Substitutions in a nanobody against a thioredoxin family protein

The target was a thioredoxin family protein from Methyloversatilis discipulorum, with this sequence: MSLTVLCLCAEWCGTCRDFQTSFDEVSARRAADNCRWVDIEVHDELLARLDIEIESLPTLIILDDDGEVRFAGPIAPFLDVAMRLCRTADEGVLLADPDDVLVSRAPALVSALTDG

The starting nanobody had this sequence: EVQLVESGGGLVQPGGSLRLSCAASGVTFSDNTMGWFRQAPGKGREFVATHEIRNGGYRTNYADSVKGRFTISRDNAGNSVYLQMNSLRAEDTAVYYCLFLTPGSPLTGIPRLYWGQGTQVTVSS

Modelled complex:
């Protein structure tokens, strides 16, 4: 199974700057997956167009290879947390709340980022 | 819970100055980020400036559009943030929102982002 894993973050956020090393390790350990660091200020027009509001940082979004959202939301900024979410998504037991606004918008965000 | 109170907005002529203030209450951590975003009618919320207190030091960040004109600072206690806005232009017209971001750590858990009610800045002849 090949996941798409986005980490939404900003340069002005110190927790994000620290977490980037952990996310790089996630990407290295999950080389078959599409792991992408997404700067929310670089992509502010896209996020506004999709009506996406980021409630905190870091925010992780995980889609499976069928395009189902397995996780979307703020996380505690640690390698073990991100790795556990990815493993749980692989096992097919992690389900995102379809009524959550970020969950509903995540497929469009991923599509827009991969089309560029 | 953190609560934020903004003040200092108003009407000013182009080229003028304003100073925004934001006071935070309910703060339980000395390390945190405070700052300002703004939103013009019909547009998304735009980053303006942040002041991060971390490990006994601080870091500031500015949007390119305000560099050299706006200065962010904190009071000595670190519970208030200020935005000095000089050389104001019509495009600076927006509601300015104060933000507060808690640190993320094993002790603090997931970072929390709080917003103020906003204060209107209007730059018009």
């Amino acid at each position: 199974m090949s996941l798409t894993v986005l980490c939404l973050c900003a340069e002005w956020c110190g927790t994000c700057r620290d977490f980037q090393t952990s996310f790089d390790e996630v990407s290295a350990r999950r080389a078959a997956d599409n792991c992408r660091w997404v700067d929310i200020e670089v992509h502010d027009e896209l996020l506004a167009r999709l009506d996406i509001e980021i409630e905190s940082l870091p925010t992780l979004i995980i889609l499976d290879d069928d395009g189902e959202v397995r996780f979307a939301g703020p996380i505690a900024p640690f390698l073990d947390v991100a790795m556990r979410l990815c493993r749980t998504a692989d096992e097919g037991v992690l389900l995102a709340d379809p009524d959550d606004v970020l969950v509903s918008r995540a497929p469009a965000l991923v599509s827009a980022l991969t089309d560029g | 819970e953190v609560q934020l109170v903004e003040s200092g907005g108003g009407l000013v002529q182009p080229g003028g100055s304003l100073r925004l203030s934001c006071a935070a209450s309910g703060v339980t951590f000395s390390d945190n980020t405070m700052g300002w975003f703004r939103q013009a009618p019909g547009k998304g919320r735009e980053f303006v400036a942040t002041h991060e207190i971390r490990n006994g030091g601080y870091r500031t960040n500015y949007a390119d559009s305000v560099k050299g004109r706006f200065t962010i600072s904190r009071d000595n206690a670190g519970n208030s943030v200020y935005l000095q806005m000089n050389s104001l232009r019509a495009e600076d017209t927006a509601v300015y929102y104060c933000l507060f971001l808690t640190p993320g750590s094993p002790l603090t858990g997931i970072p929390r982002l709080y917003w103020g009610q906003g204060t209107q800045v209007t730059v018009s002849s």

The site centered on the target's loop residues Trp12 and Cys13, the helix carrying Gly14 to Asp18, and the stretches from Glu53 to Leu57 and Pro74 to Phe78. Numbering is sequential along each chain and follows no antibody scheme. All structures and binding effects here were computed, so read them as predictions rather than measurements. Each trial modified the template, meaning the best design so far.

Trial 1 combined Thr33Val in CDR1, Arg54Thr in CDR2 and Pro111Met in CDR3. Thr33 grazed the target's Trp12, Arg54 bonded to its Gly14 backbone and Asp18 but sat near the like-charged Arg17, and Pro111 met its Ser56 and Leu57. The model expected binding to rise, and this became the template. Val33 still grazed Trp12 and Thr54 made no steady contact, while Met111 packed on Thr15 and formed a backbone hydrogen bond with Leu57. Methionine has the backbone NH that proline lacks, which may have helped, though the trial isolated no substitution.

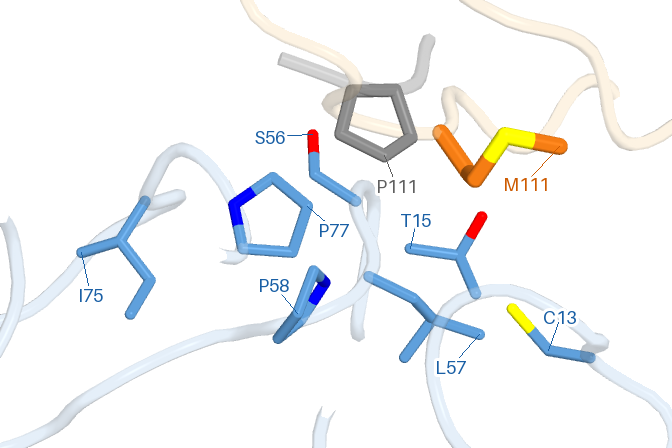
Pro111Met is shown near the target's Thr15, Ser56 and Leu57, with the old side chain gray, the new one orange and target residues blue. Dashes in these pictures mark polar contacts in a single prediction; the description keeps to bonds found in a majority of the models.

Trial 2 made Thr50Ser in CDR2, with Gly109Asp and Arg112Lys in CDR3. Thr50 lay against the target's Trp12, Gly109 brushed its Thr15 and Pro77, and Arg112 hydrogen-bonded to its Ser56. With these applied, binding was predicted to weaken sharply. No reliable pose emerged. Losing a methyl beside Trp12 or replacing a flexible glycine could each have been costly.

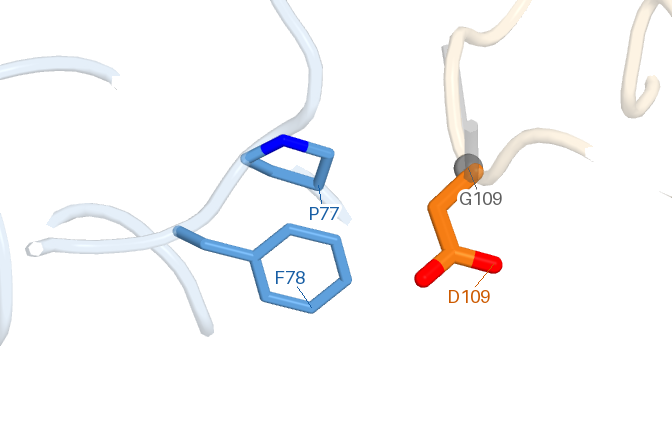
Gly109Asp is shown with the target's Pro77 and Phe78.

Trial 3 tested Val33Ile, where valine only grazed the target's Trp12. The target was expected to find this a much looser partner. The model could not place the binder confidently. One extra carbon may have crowded a space that suited threonine and valine.

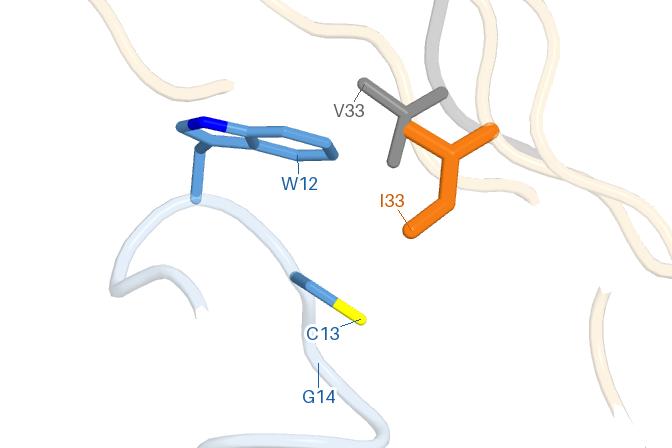
Val33Ile is shown with the target's Trp12, Cys13 and Gly14.

Trial 4 tested Met111Trp, where methionine touched the target's Thr15 and bonded to its Leu57 backbone. Relative to the template, predicted binding was far worse. The pose became uncertain, perhaps because a rigid indole could not fit where a flexible chain had.

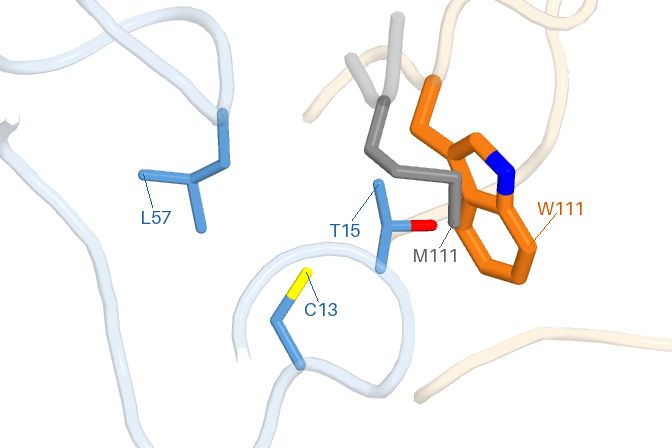
Met111Trp is overlaid on the earlier pose, beside the target's Cys13, Thr15 and Leu57.

Trial 5 combined Glu52Ala in CDR2 with Leu99Thr and Leu113Tyr in CDR3. Glu52 bonded to the target's Gly14 backbone and formed a salt bridge with its Arg17, Leu99 packed on its Trp12, and Leu113 lay along its Glu55 to Leu57. The model expected binding to fall steeply. It found no dependable pose, and with a charge and two leucines changed together, the cause remained open.

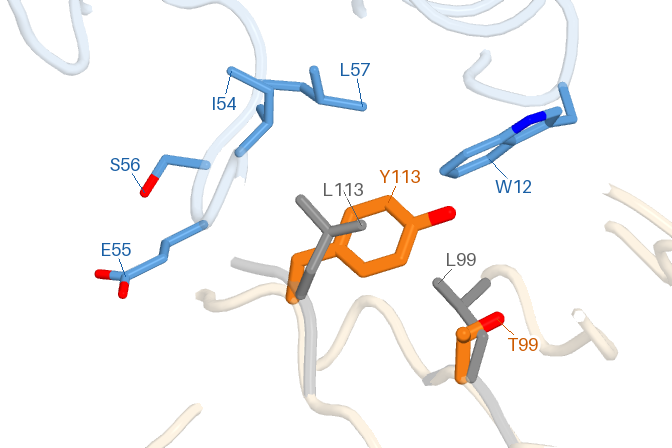
Leu113Tyr and Leu99Thr are overlaid on the earlier pose, beside the target's Trp12 and Ile54 to Leu57.

Trial 6 tested Leu113Ile. Leucine rested on the target's Glu55, Ser56 and Leu57 and shared a backbone hydrogen bond with Glu55. With this applied, binding was predicted to strengthen greatly, and the variant became the template. Ile113 kept that bond and the packing on Glu55 and Leu57, while the binder's Met111 gained contact with the target's Cys13. Isoleucine branches close to the backbone and favors extended conformations, so it may have steadied the backbone pairing while staying hydrophobic.

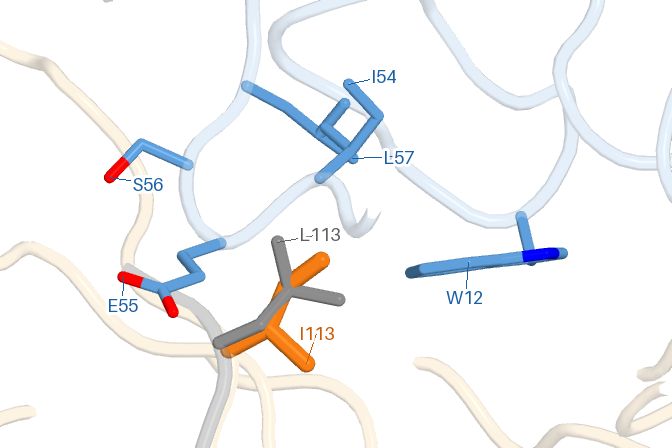
Leu113Ile is shown with the target's Trp12 and Ile54 to Leu57.

Trial 7 tested Met111Tyr, where methionine now touched the target's Cys13 and Thr15 and bonded to its Leu57. The target was expected to find this a far looser partner. Tyr111 kept the Thr15 contact and Leu57 bond and added a hydrogen bond to Ser56, but lost Cys13. As with tryptophan, the ring probably fitted poorly.

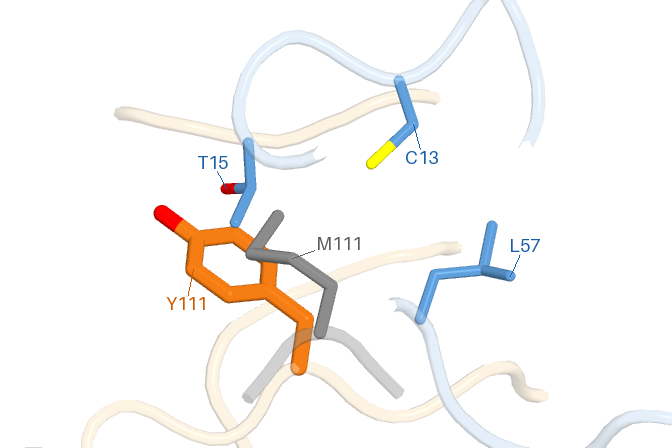
Met111Tyr is shown with the target's Cys13, Thr15 and Leu57.

Trial 8 combined Thr54Arg and Asn55Arg in CDR2 with Arg112Lys. Neither Thr54 nor Asn55 had a steady contact, and Arg112 bonded to the target's Glu55 backbone. Relative to the template, predicted binding was better, so all three were carried forward. Both new arginines formed salt bridges with the target's Asp18, and Arg54 also packed on Gly14, though near Arg17. Lys112 only brushed Glu55 and Ser56, and Met111 lost its Cys13 contact. Charge pairing with Asp18 plausibly outweighed those costs.

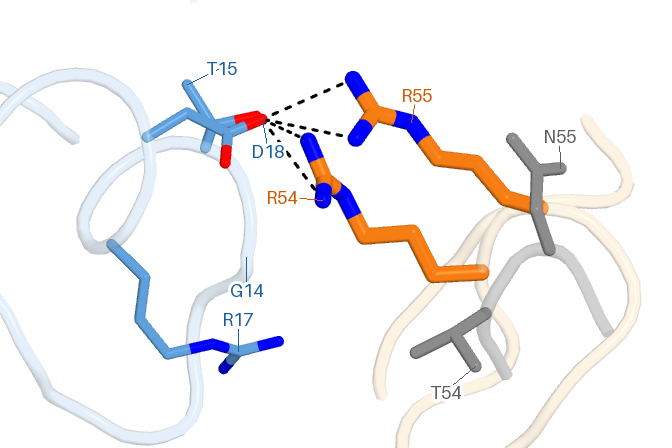
Thr54Arg and Asn55Arg are shown with the target's Gly14, Thr15, Arg17 and Asp18.

Trial 9 made Thr50Pro, Met111Ser and Ile113Thr. The old residues packed, respectively, on the target's Trp12, its Thr15 and Leu57, and its Glu55 and Leu57. The model expected binding to drop heavily. No convincing pose remained. Proline may have distorted the binder, or the small polar residues may have left too little hydrophobic packing.

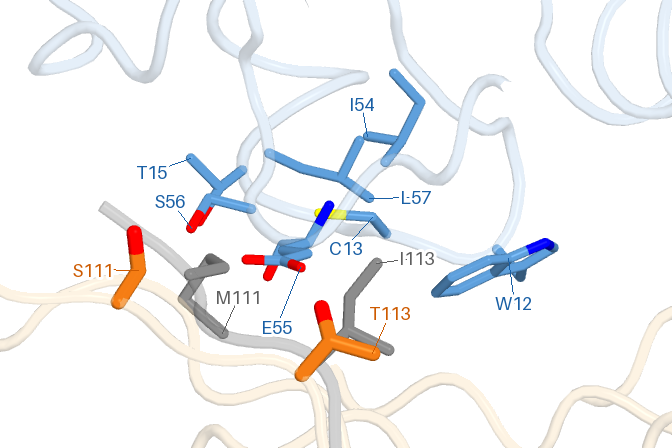
Met111Ser and Ile113Thr are overlaid on the earlier pose, beside target residues including Thr15, Glu55 and Leu57.

Trial 10 combined Arg54Tyr with Gly104Ala and Lys112Arg in CDR3. Arg54 met the target's Gly14 and Asp18, Gly104 had no steady partner, and Lys112 brushed its Glu55 and Ser56. With these applied, predicted binding persisted about unchanged, and the template stayed. Tyr54 packed on Gly14, Thr15 and Asp18 and hydrogen-bonded to Gly14 and Asp18, apparently making up for the lost salt bridge. Ala104 made no steady contact, and Arg112 paired with Glu55.

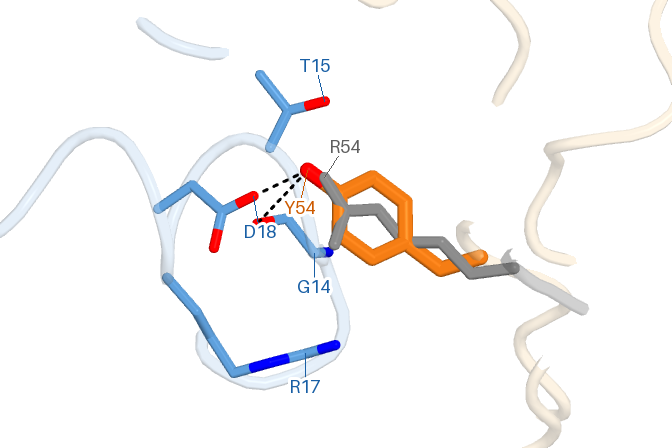
Arg54Tyr is shown with the target's Gly14, Thr15, Arg17 and Asp18.

Trial 11 tested the reversion Met111Pro. Methionine packed on the target's Thr15 and Leu57 and bonded to the Leu57 backbone. The target was expected to find this a much looser partner. Pro111 kept the packing but exchanged that bond for one to Ser56, and the binder's Ile113 lost contact with Leu57. The backbone bond therefore seemed important, though tyrosine had shown that it was not sufficient.

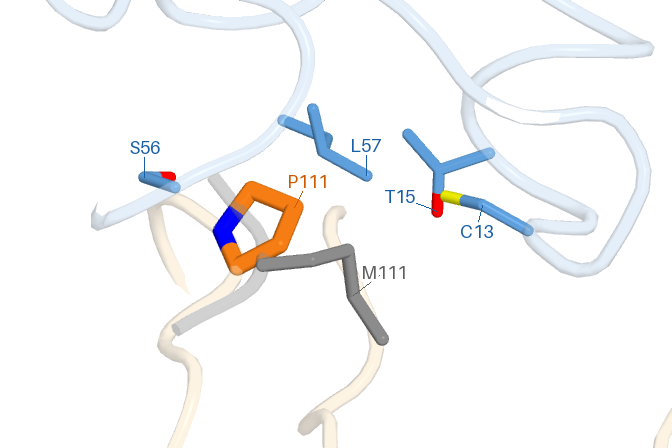
Met111Pro is shown with the target's Cys13, Thr15, Ser56 and Leu57.

Trial 12 combined Arg54Tyr with Leu101Val and Thr108Ser in CDR3. Arg54 met the target's Gly14 and Asp18, Leu101 packed on its Trp12 and Cys13, and Thr108 skimmed its Ala76 to Phe78. Relative to the template, predicted binding was much worse. The binder adopted a different pose, in which Val101 kept only Trp12 and neither Tyr54 nor Ser108 held a steady contact. The contacts did not reveal what caused the shift.

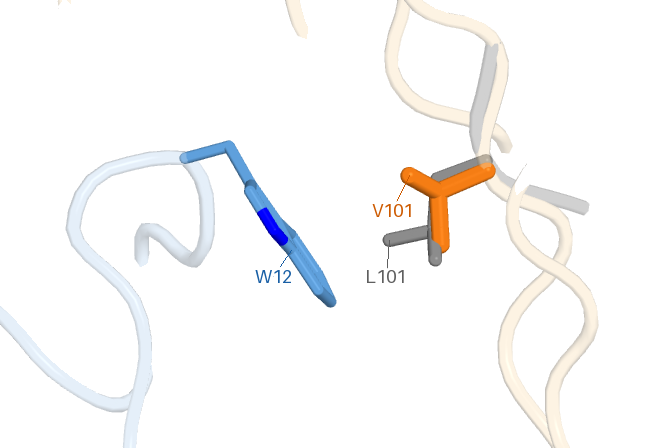
Leu101Val is shown beside the target's Trp12, with the old binder overlaid on the new pose.

Trial 13 tested Arg54Tyr alone, replacing the arginine that touched the target's Gly14 and paired with its Asp18. The model expected binding to hold, and the template stayed. Tyr54 repeated its packing and hydrogen bonds from trial 10. These, with the removal of a like charge near Arg17, probably balanced the lost salt bridge.

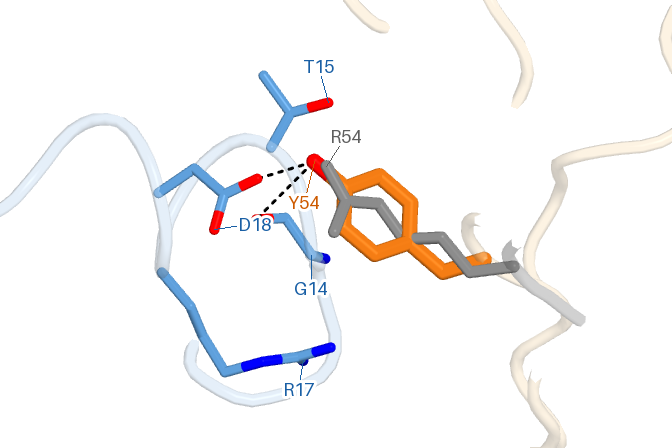
Arg54Tyr is shown with the target's Gly14, Thr15, Arg17 and Asp18.

Trial 14 made Glu52Pro and Arg59Pro in CDR2, with Gly109Ser. Glu52 bonded to the target's Gly14 and Arg17, Arg59 lay against Arg17 despite their like charges, and Gly109 brushed its Thr15 and Pro77. With these applied, binding was predicted to weaken severely. The model settled on no trustworthy pose. Two prolines could have deformed CDR2, but the lost salt bridge and glycine were also suspects.

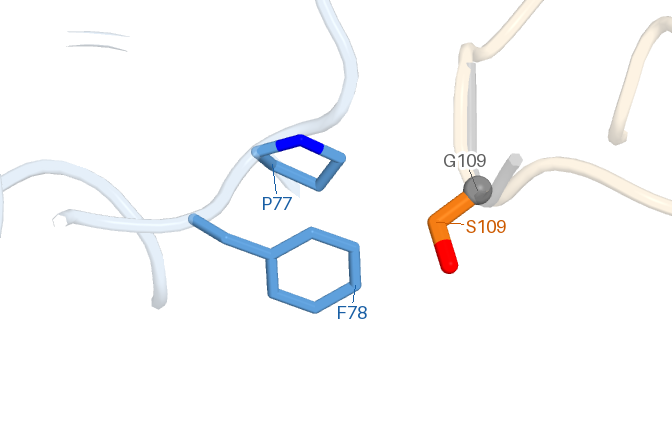
Gly109Ser is shown with the target's Pro77 and Phe78.

Trial 15 combined Arg54Tyr, Leu101Asn and Lys112Arg. Arg54 met the target's Gly14 and Asp18, Leu101 its Trp12 and Cys13, and Lys112 faintly its Glu55 and Ser56. The target was expected to find this an essentially unchanged partner, so the template stayed. Tyr54 bonded as before, Arg112 made only faint contact, and Asn101 kept Trp12 but lost Cys13. The binder's Val33 and Met111 gained packing on Trp12 and Cys13, respectively, perhaps compensating.

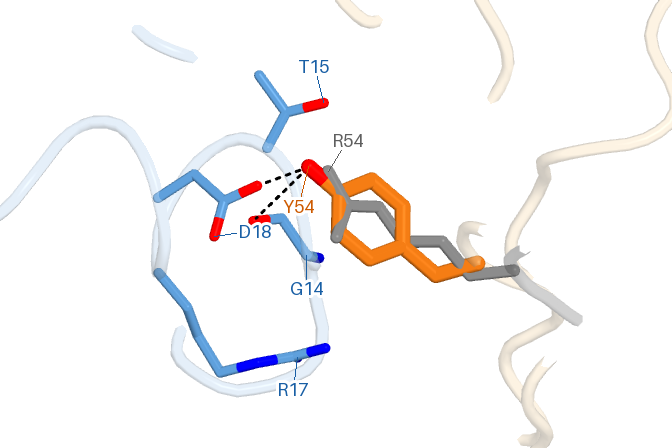
Arg54Tyr is shown with the target's Gly14, Thr15, Arg17 and Asp18.

Trial 16 tested Thr108Ser, where threonine skimmed the target's Ala76 to Phe78. Predicted binding was about the same as for the template, which was retained. Serine made the same faint contacts, so the methyl seemed dispensable. With Arg54Tyr also neutral alone, suspicion for trial 12 fell on Leu101Val or the combination.

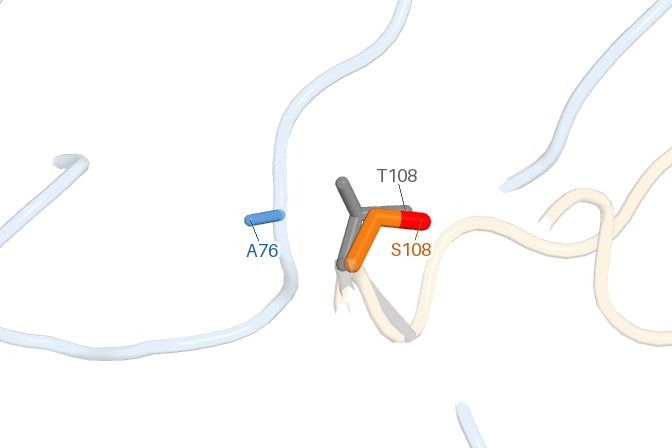
Thr108Ser is shown with the target's Ala76.

Trial 17 tested Ile113His. Isoleucine packed on the target's Glu55 and Leu57 and bonded to the Glu55 backbone. The model expected binding to fall sharply. It gave no reliable pose, suggesting that a flat, polar ring could not replace a branched hydrocarbon here.

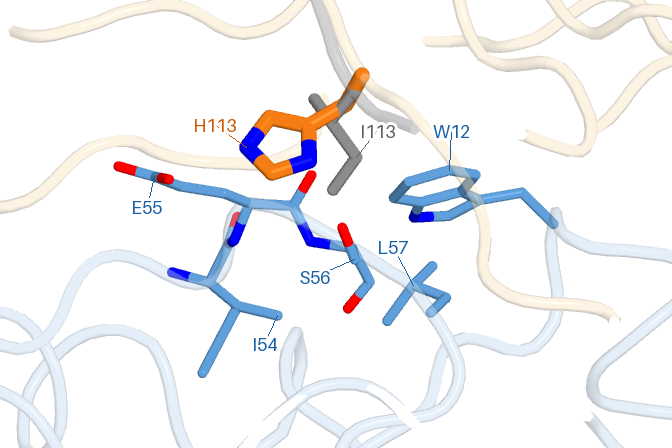
Ile113His is overlaid on the earlier pose, beside the target's Trp12 and Ile54 to Leu57.

Trial 18 combined Arg54Ser, Met111Phe and Ile113Asn. Arg54 paired with the target's Asp18, while Met111 and Ile113 bonded to its Leu57 and Glu55 backbones. With these applied, binding was predicted to weaken greatly. The binder could not be placed confidently. A ring at 111 and a polar residue at 113 both echoed earlier losses, though neither was isolated here.

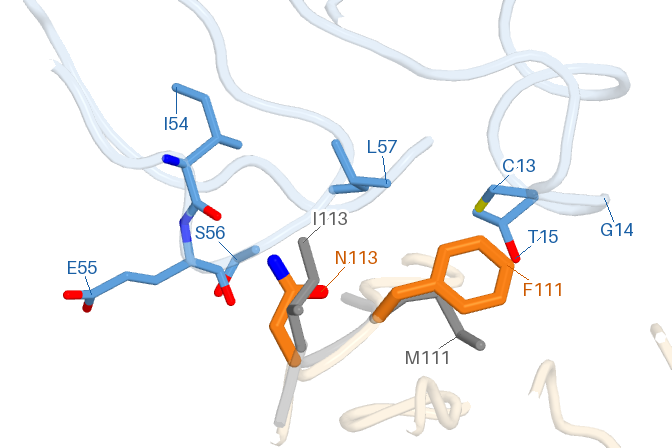
Met111Phe and Ile113Asn are overlaid on the earlier pose, beside target residues including Thr15, Glu55 and Leu57.

The best design came from trial 8. It carried Thr33Val, Asn55Arg, Pro111Met, Arg112Lys and Leu113Ile, with Arg54 restored, had a confidently modeled interface, and was predicted to bind far better than the start. Its sequence was: EVQLVESGGGLVQPGGSLRLSCAASGVTFSDNVMGWFRQAPGKGREFVATHEIRRGGYRTNYADSVKGRFTISRDNAGNSVYLQMNSLRAEDTAVYYCLFLTPGSPLTGIMKIYWGQGTQVTVSS

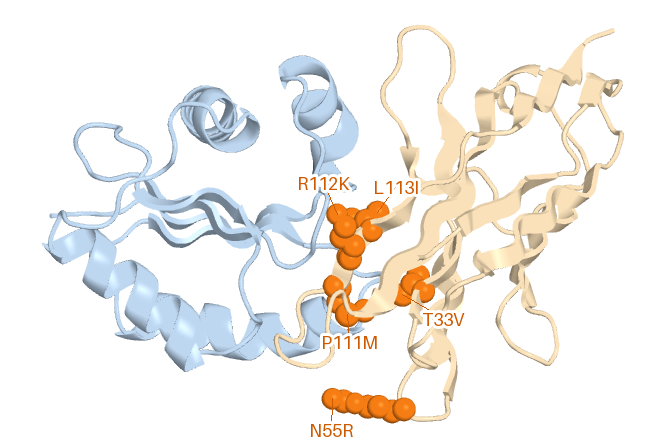
The final complex is shown with the target pale blue, the binder pale orange and side chains differing from the start as orange spheres.

The predictions favored a CDR3 that paired its backbone with the target's Glu55 and Leu57, using flexible methionine at binder position 111 and isoleucine at 113. The target's Trp12 was enclosed by the binder's Phe37, Phe47, Thr50, Leu99 and Leu101, while the binder's Ile110 covered the target's Pro74 to Ala76. Complementary charges completed the interface, with the binder's Glu52 facing Arg17, its Arg45 facing Glu53, and its Arg54 and Arg55 facing Asp18. Tyrosine served about equally at binder position 54, as did serine at 108.

The predictions argued against aromatic rings or proline at binder position 111, histidine at 113 and isoleucine at 33. Other polar residues at 111 or 113, and changes to the binder's Thr50, Glu52 or Gly109, also fared badly, but only in combinations, so those warnings were less certain.